Researcher: The target is the cAMP-dependent protein-catabolite gene activator and regulatory subunit from Pseudomonadota.

Target sequence: MSNESAELLTPNLILAQTGFFQDLTARQLERIALLSEVQHCNEGQQVYRVGEPASLVYVLVRGMVRLAVGYGERNASAGNMLRRGEVFGWAALTPSCNLRIATATCLTPCSFLAIDGNGLLGLMEQDHTLGYRLMTQLNRIISGTLTAFAGG

Starting binder: DEEEKDKNLKKKFKIQIKLVRKLRLAFIYGYYYSSEEQIEYALELIKQFIDINKKLDKKEEEKDDEDDGDDEDDEEILERLEKK

A model of the two together, with the target as the first chain:
């Protein structure tokens, strides 16, 4: 009957297993899930490129993704391998300045949860506990990434 | 009481929104502009982020007694972010 069982993971299940969204209530997860869709990418495909307008934020569900920063072509992507369950594509959550600042490339076949960025920002405005928690976690991820790249 | 708590959470959320914009700028200066001055500016923005979050975490843990002479409320934090 139903094939492709690997894609039967629902947005709710993916979100509940994602550390970025831990400690959210079932209602909060359901509201985020309504903004979400499972997507797939083949090996070698780019999820997004630097300079593109950003509308989606992603959770890596399966596969390996590399983030490349900068315009130099010497191993710019070294050390930026995303693991299962990590959130990426956060430019979609930076109001007023939402252009991609990195290129994301699938190194294997990948599955993602794609979440509408404007929708998630809207939920944050309606639920400030949710907003403070998620944006604080996001900023910690960004600052950790910058420290690693700056040799910190 | 719940209305007051939500008002405080809204302020903290808005501080984080402003911080994400500064961290994005630090990222751009750190990776796309390579002068030593621009890298130092990016590191300064990261230090500001760390300091501000330490203050926000401290207020959350010590909200009953805030007789610290260096206390900075949310309005002062927002003003500092606006200047830089």
């Amino acid at each position: 009957m139903s094939n492709e069982s690997a894609e039967l993971l629902t947005p709710n299940l993916i979100l509940a297993q994602t550390g970025f969204f831990q400690d959210l209530t079932a209602r909060q997860l359901e509201r985020i899930a309504l903004l979400s869709e499972v997507q797939h990418c083949n090996e070698g495909q780019q999820v997004y490129r630097v300079g593109e307008p950003a509308s989606l934020v992603y959770v890596l569900v399966r596969g390996m993704v590399r983030l490349a920063v900068g315009y130099g072509e010497r191993n710019a992507s070294a050390g930026n391998m995303l693991r299962r369950g990590e959130v990426f594509g956060w430019a979609a959550l930076t109001p007023s300045c939402n252009l991609r600042i990195a290129t994301a490339t699938c190194l294997t076949p990948c599955s993602f949860l794609a979440i509408d960025g404007n929708g998630l920002l809207g939920l944050m405005e309606q639920d400030h506990t949710l907003g403070y928690r998620l944006m604080t976690q996001l900023n910690r991820i960004i600052s950790g990434t910058l420290t690693a790249f700056a040799g910190g | 009481d719940e209305e007051e708590k939500d008002k405080n959470l809204k302020k903290k959320f808005k501080i984080q929104i402003k911080l994400v914009r500064k961290l994005r700028l630090a990222f751009i200066y750190g990776y796309y502009y390579s002068s030593e001055e621009q890298i130092e500016y990016a590191l300064e923005l990261i230090k500001q982020f760390i300091d501000i979050n330490k203050k926000l975490d401290k207020k959350e843990e010590e909200k009953d007694d805030e007789d610290d002479g260096d206390d900075e409320d949310d309005e002062e934090i927002l003003e500092r972010l606006e200047k830089k």

Modeller: Every structure and outcome here is a computed prediction, untested by experiment.

Researcher: The first design makes Y32L and F49I in the starting binder, our template. Tyr32 lies against target Val69, Gly70 and Tyr71 and hydrogen-bonds to the backbone of Gly70 and Ile101. Phe49 covers target Asn139, Arg140 and Ser143. What happens?

Modeller: Predicted binding is essentially unchanged, so the template stays. Leu32 touches target Gly70 and Ile101 without hydrogen bonds, and Ile49 only grazes Asn139. Neither aromatic ring seems essential.

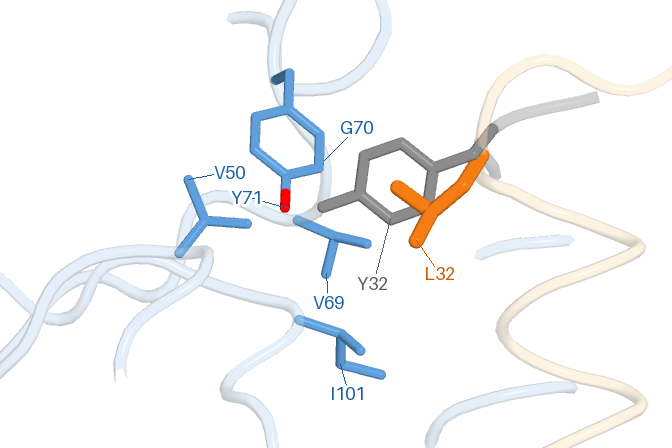
Y32L near target Val69, Gly70, Tyr71 and Ile101, with the old side chain gray, the new one orange and target residues blue. In every panel, a dashed line is a polar contact in that particular model; a bond that most other predictions lack is treated as absent in the text.

Researcher: What about L9V and K12I? Leu9 contacts target His128, Thr129 and Tyr132, and Lys12 also meets Tyr132.

Modeller: This design ranks lower. Both new residues touch only target Tyr132, the binder shifts, and its Asp6 loses a hydrogen bond to target His128. Valine may be too short to support this end of the first helix.

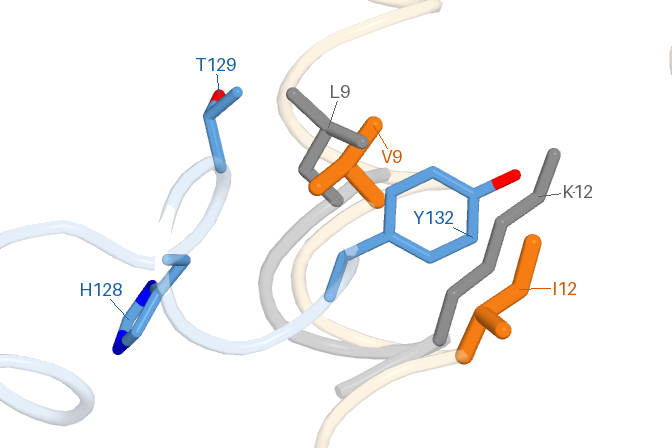
L9V and K12I beside target His128, Thr129 and Tyr132.

Researcher: Next are F13Y and I28L. Phe13 sits among target Met124, Glu125, Gly131, Tyr132 and Met135, while Ile28 rests on target Ile101.

Modeller: Computed binding goes down. Both positions keep their neighbours, and Tyr13 adds contact with target His128 and a hydrogen bond to Glu125. The contacts give no clear explanation, though burying a hydroxyl can cost more than its bond repays.

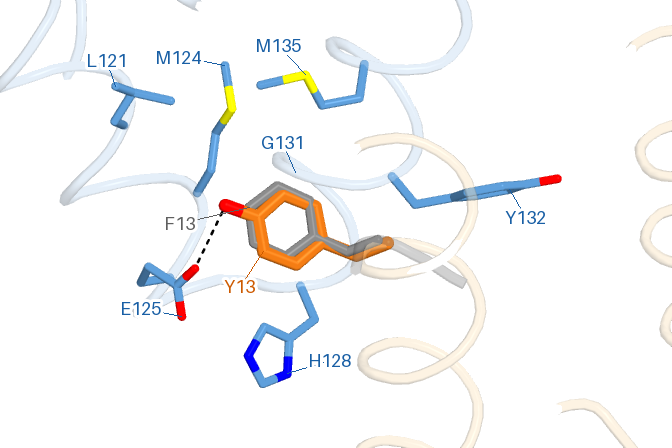
F13Y among target Met124, Glu125, His128, Tyr132 and Met135.

Researcher: And L9R with I17L? Leu9 spans target His128, Thr129 and Tyr132, and Ile17 touches target Pro95 and Met135.

Modeller: The pair comes out behind in the prediction. Arg9 hydrogen-bonds to target Thr129 but leaves Tyr132, and Leu17 retains only target Met135. The new polar bond may not make up for poorer nonpolar packing.

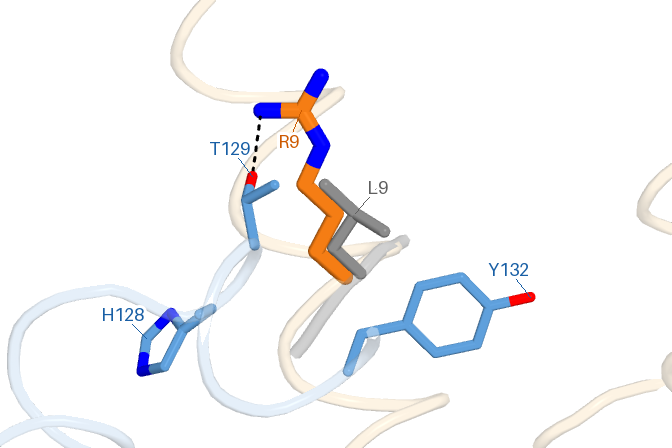
L9R with target His128, Thr129 and Tyr132.

Researcher: How do Q16E and Y32F fare? Gln16 lies along target Tyr132, Met135 and Thr136 and hydrogen-bonds to Asn139. Tyr32 bonds to the target backbone at Gly70 and Ile101.

Modeller: Predicted binding is reduced. Glu16 keeps glutamine's contacts, Phe32 touches only target Ile101, and the binder moves. Since Leu32 gave up the same hydrogen bonds without an evident penalty, I suspect the new charge in a partly nonpolar site.

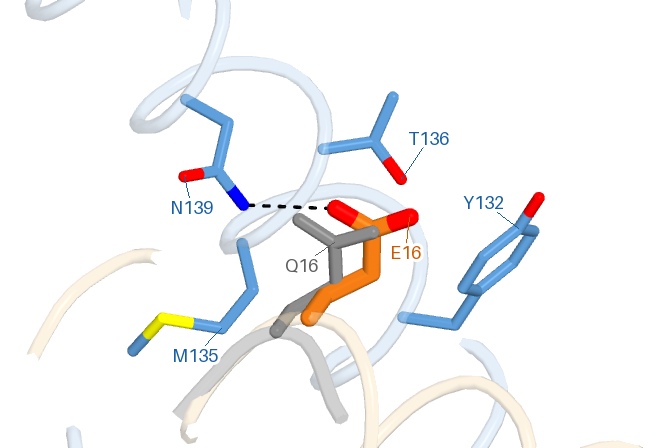
Q16E against target Tyr132, Met135, Thr136 and Asn139.

Researcher: Suppose that same glutamine changes through Q16M, together with Y31V. Tyr31 contacts target Val69, Leu146 and Phe149.

Modeller: The design is predicted to bind far worse, with no reliable placement on the target. Losing a large ring from that hydrophobic patch could be responsible, but this pair alone cannot separate the replacements.

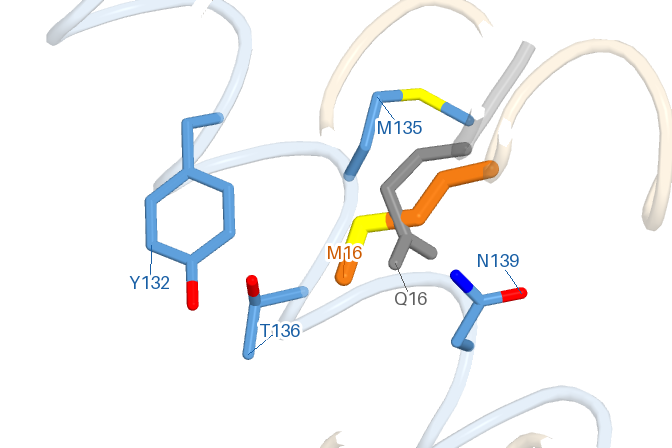
Q16M near target Tyr132, Met135, Thr136 and Asn139.

Researcher: What of R24I and F49H? Arg24 hydrogen-bonds to the backbone of target Cys97 and Leu99, and Phe49 lies over target Asn139, Arg140 and Ser143.

Modeller: It ranks lower. Ile24 touches target Trp90 and Thr94, but its side chain cannot bond to the loop, and His49 finds no lasting partner. Ile49 also made little contact and was tolerated, which points toward the lost loop bonds.

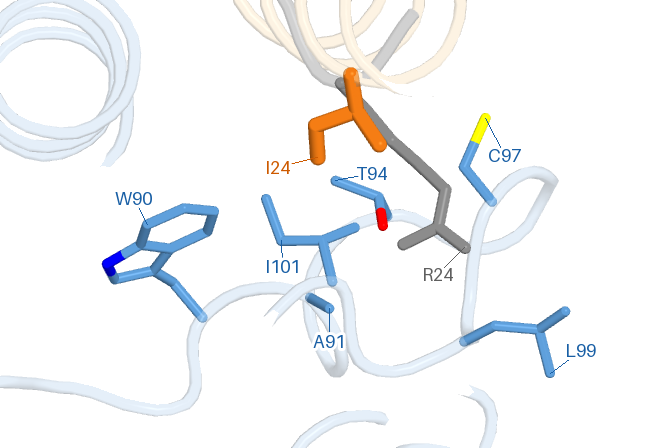
R24I among target Trp90, Thr94, Cys97 and Leu99.

Researcher: Now L23V and L56E. Leu23 meets target Asn139 and Ile142, while Leu56, on the second helix, just brushes target Tyr132.

Modeller: Computed binding falls sharply, and the binder's position becomes uncertain. Valine may fall short of target Ile142, or glutamate may disturb packing between the binder's helices.

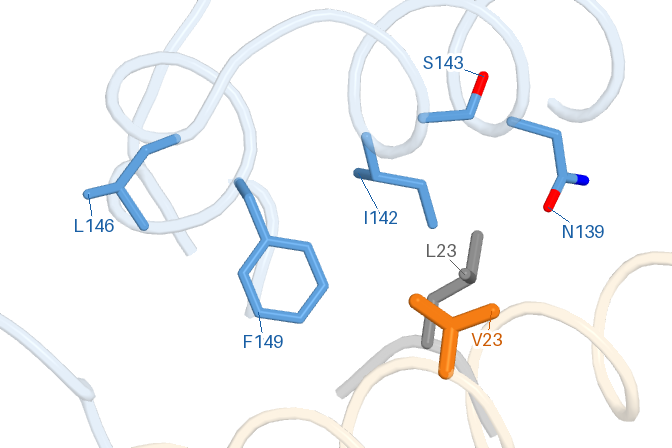
L23V near target Asn139, Ile142 and Leu146.

Researcher: What do F13K and F49Y give? Phe13 occupies the site between target Met124, Tyr132 and Met135, and Phe49 covers target Asn139 and Arg140.

Modeller: This falls far behind in the prediction, leaving no dependable contacts to read. A charged lysine in a largely nonpolar site seems a likelier cause than the added hydroxyl at binder position 49.

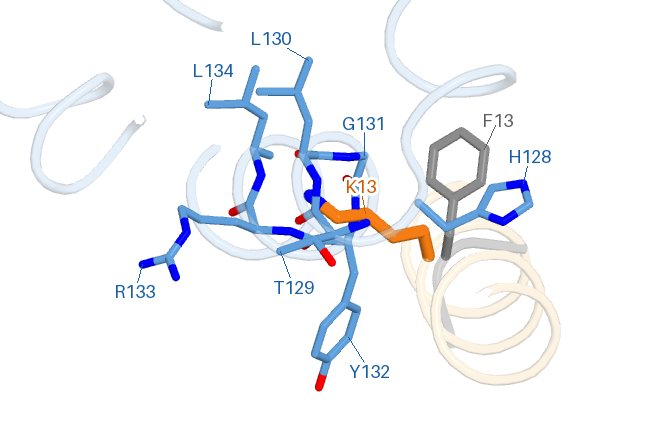
F13K, overlaid on the template's pose, near target His128, Gly131 and Tyr132.

Researcher: Take Q16M with V20A. Gln16 touches target Tyr132, Met135 and Thr136 and bonds to Asn139, while Val20 contacts target Thr94, Met135 and Asn139.

Modeller: Predicted binding is improved, and this becomes the template. Met16 keeps the packing, and both new residues make backbone hydrogen bonds with target Asn139. Methionine plausibly suits its nonpolar neighbours, and alanine may let the helix settle closer. Either could drive the gain, but methionine's success here casts suspicion on Y31V in the earlier pairing.

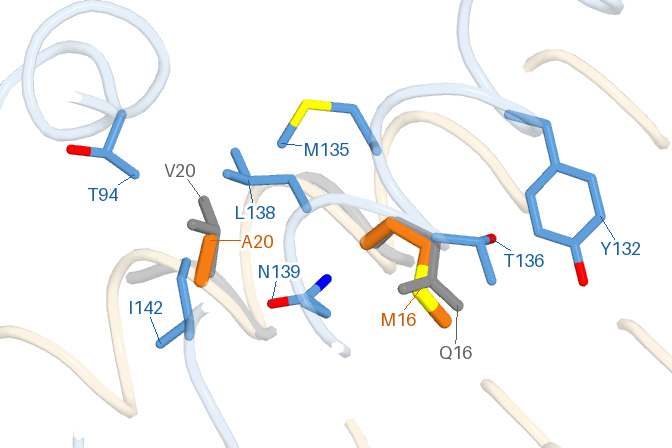
Q16M and V20A with target Thr94, Tyr132, Met135 and Asn139.

Researcher: On that template, what about K12R and L78N? Lys12 leans on target Tyr132, and Leu78, in the third helix, has no consistent target contact.

Modeller: The design ranks lower. Arg12 still meets target Tyr132 and Asn78 stays unengaged, while binder Ile46 loses target Ser143. These small differences do not readily explain the result.

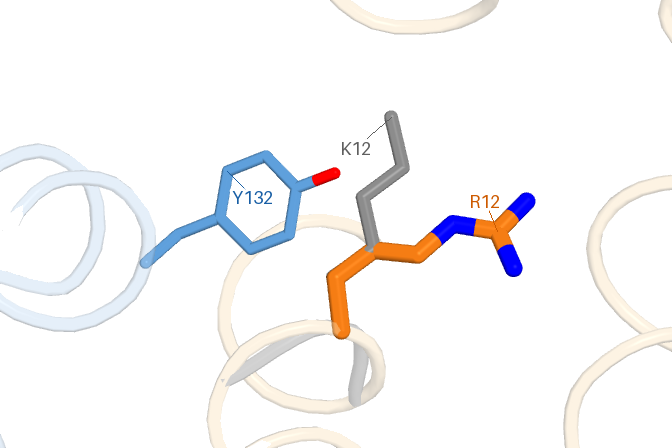
K12R beside target Tyr132.

Researcher: And L9P with L23R? Leu9 touches target His128, Thr129 and Tyr132, and Leu23 rests on target Ile142.

Modeller: Predicted binding is greatly reduced, and no trustworthy complex emerges. Proline may break the first helix, while arginine brings charge to a hydrophobic contact.

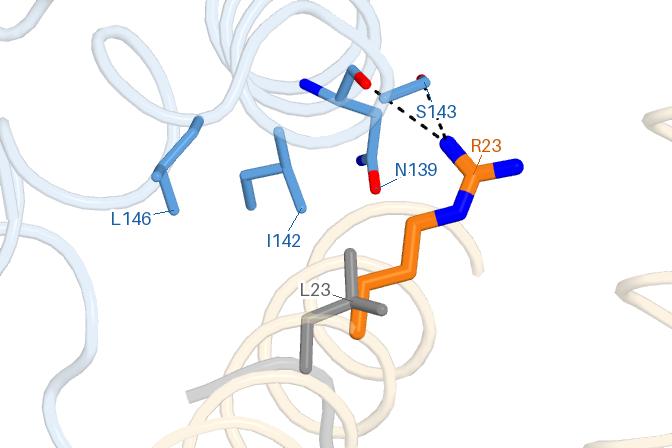
L23R near target Asn139, Ile142, Ser143 and Leu146.

Researcher: Next come K12R and F13R. Both old residues contact target Tyr132, with Phe13 also reaching target Met124, Glu125, Gly131 and Met135.

Modeller: It ranks far lower, without a reliable binding position. The earlier design with K12R kept its placement, so Arg13 is the stronger suspect. Like lysine, it probably cannot substitute for a nonpolar ring.

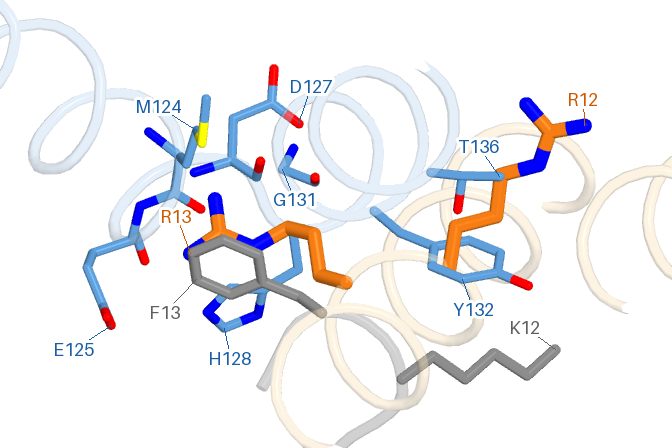
F13R and K12R, overlaid on the template's pose, near target Met124, Glu125, His128 and Tyr132.

Researcher: What about F13A at that same site, with I39V? Ile39 only skims target Ala150.

Modeller: Computed binding drops steeply, and the binder cannot be placed with confidence. I39V is a mild change at the edge, so the likelier cause is the space alanine leaves between target Met124 and Met135.

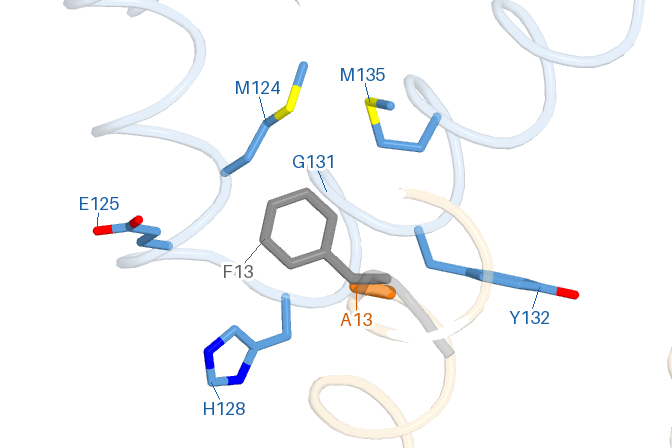
F13A among target Met124, Glu125, Tyr132 and Met135.

Researcher: Consider A20P and F27Q. Ala20 has a backbone hydrogen bond with target Asn139, and Phe27 nestles among target Val69, Ile101, Leu146 and Phe149.

Modeller: This is predicted to bind much worse, with no convincing arrangement of the two chains. Proline could kink the helix, and polar glutamine is a poor match for that greasy patch. Either might suffice.

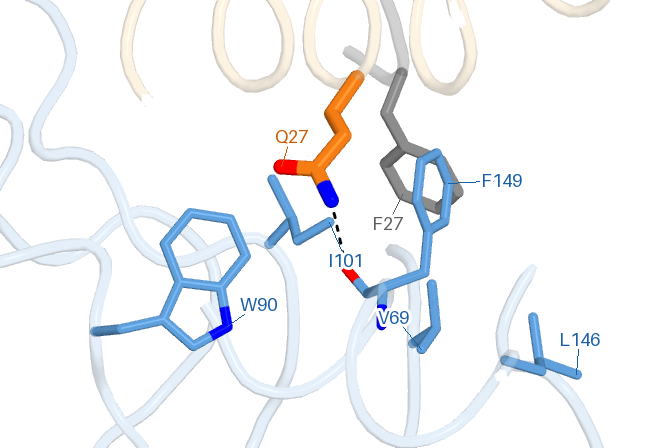
F27Q with target Val69, Ile101, Leu146 and Phe149.

Researcher: How about K10R and R24P? Lys10 touches target His128. Arg24 now contacts target Trp90 and Ala91 and bonds to Thr94 and the backbone of Cys97 and Leu99.

Modeller: The design comes out far behind, and its predicted contacts are too uncertain to interpret. K10R is conservative, whereas proline removes the loop-binding side chain and probably distorts the helix.

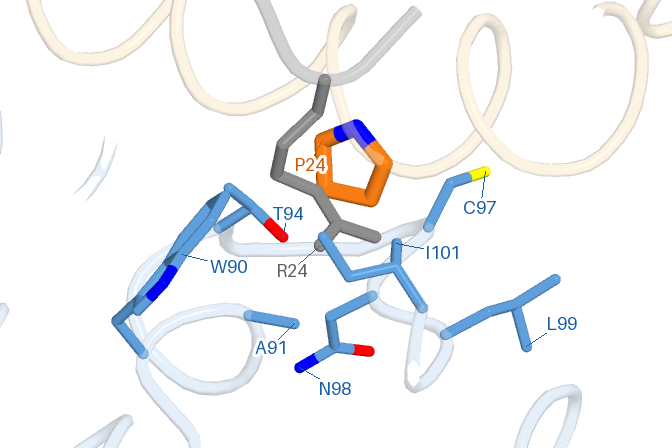
R24P near target Trp90, Thr94, Cys97 and Leu99.

Researcher: What follows from R21N and Y32K? Arg21 lightly brushes target Thr94, Pro95 and Ser96. Tyr32 touches target Val69 and bonds to the backbone of Gly70 and Ile101.

Modeller: Computed binding goes up, and both replacements enter the template. Asn21 settles against target Thr94 and Ser96, hydrogen-bonding to the serine's backbone, while Lys32 touches only target Tyr71. The short amide probably fits this loop better than arginine, although its contribution is not isolated.

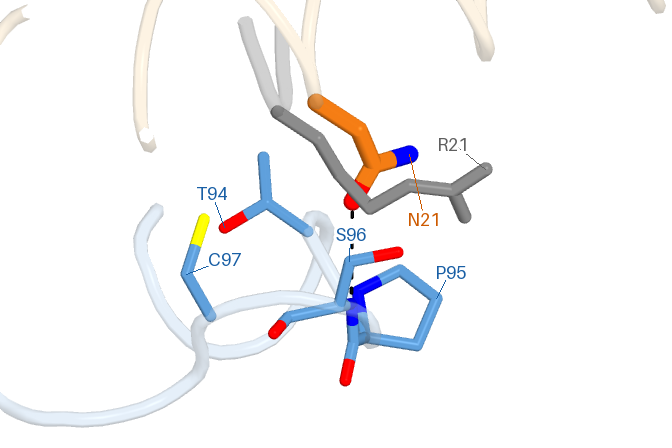
R21N beside target Thr94, Pro95, Ser96 and Cys97.

Researcher: Then R24H and L25T? Arg24 lies among target Trp90, Ala91, Thr94, Cys97 and Ile101, bonding to Thr94 and the loop backbone. Leu25 hardly reaches target Cys97.

Modeller: This ranks higher and becomes the template. His24 keeps the packing and the backbone bonds to target Cys97 and Leu99, and trades the Thr94 bond for one to Trp90. Thr25 remains marginal, while binder Ala20 gains target Leu138 and binder Ile28 gains target Leu99. Histidine may hold the loop with less flexibility to lose, though Thr25 could contribute too.

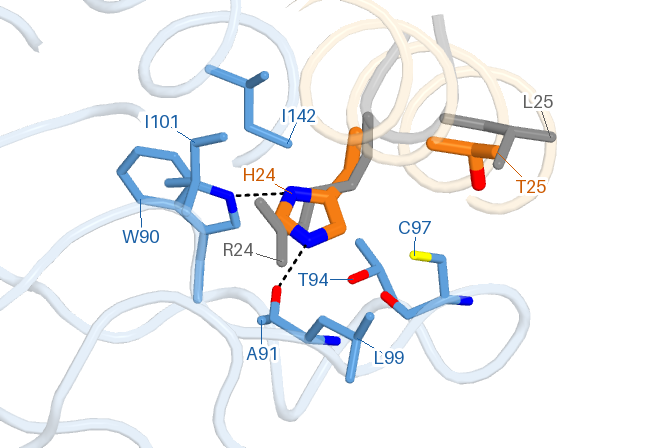
R24H and L25T with target Trp90, Thr94, Cys97, Leu99 and Ile101.

Researcher: And K10E with L19I? Lys10 contacts target His128, and Leu19 grazes target Asn139.

Modeller: Predicted binding is reduced. Glu10 still touches target His128 and Ile19 sits against target Asn139, but binder Ala20 and Phe49 lose target Leu138 and Thr136, respectively. The charge reversal might be unfavorable near target Glu125, though the contacts do not establish that.

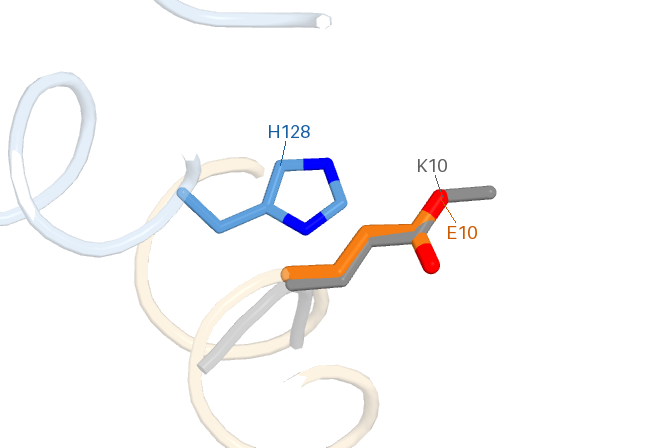
K10E beside target His128.

Researcher: Which design is best overall?

Modeller: The template carrying Q16M, V20A, R21N, R24H, L25T and Y32K. It ranks far above the start, with a confidently predicted interface.

Its sequence is: DEEEKDKNLKKKFKIMIKLANKLHTAFIYGYKYSSEEQIEYALELIKQFIDINKKLDKKEEEKDDEDDGDDEDDEEILERLEKK

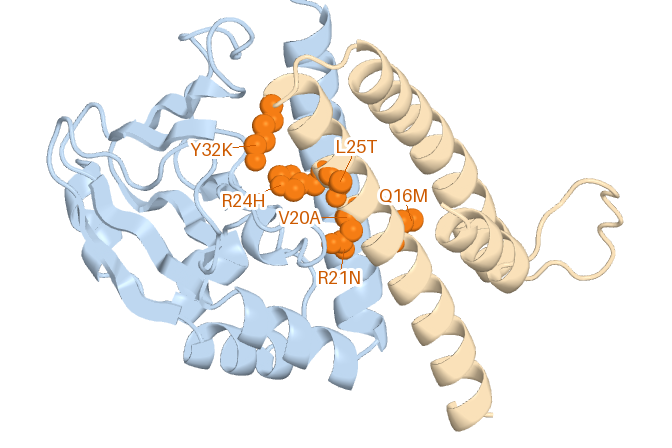
The final complex, with the target pale blue, the binder pale orange and side chains that differ from the start as orange spheres.

Researcher: What does this target want from a binder?

Modeller: The predictions favor a continuous helix with hydrophobic anchors on either side of a polar centre. On one side, binder Phe13 and Met16 cover the surface around target Tyr132 and Met135, with binder Leu9 against target His128 and binder Lys14 forming a salt bridge to target Glu125. On the other, binder Leu23, Phe27, Ile28 and Tyr31 cover target Val69, Ile101, Ile142, Leu146 and Phe149. Between them, the favored combination is a small residue at binder position 20 and compact hydrogen-bonding side chains at 21 and 24, facing target Trp90 and the loop from Ser96 to Leu99. Binder positions 32 and 49 appear more tolerant.

The predictions disfavor prolines in this helix, and every tested departure from Phe13, whether smaller, charged or hydroxylated. Designs also rank lower with charge at binder positions 9, 16 or 23, loss of the rings at 27 or 31, or a side chain at 24 that cannot hydrogen-bond. Because the replacements come in pairs, these preferences for individual positions remain inferences.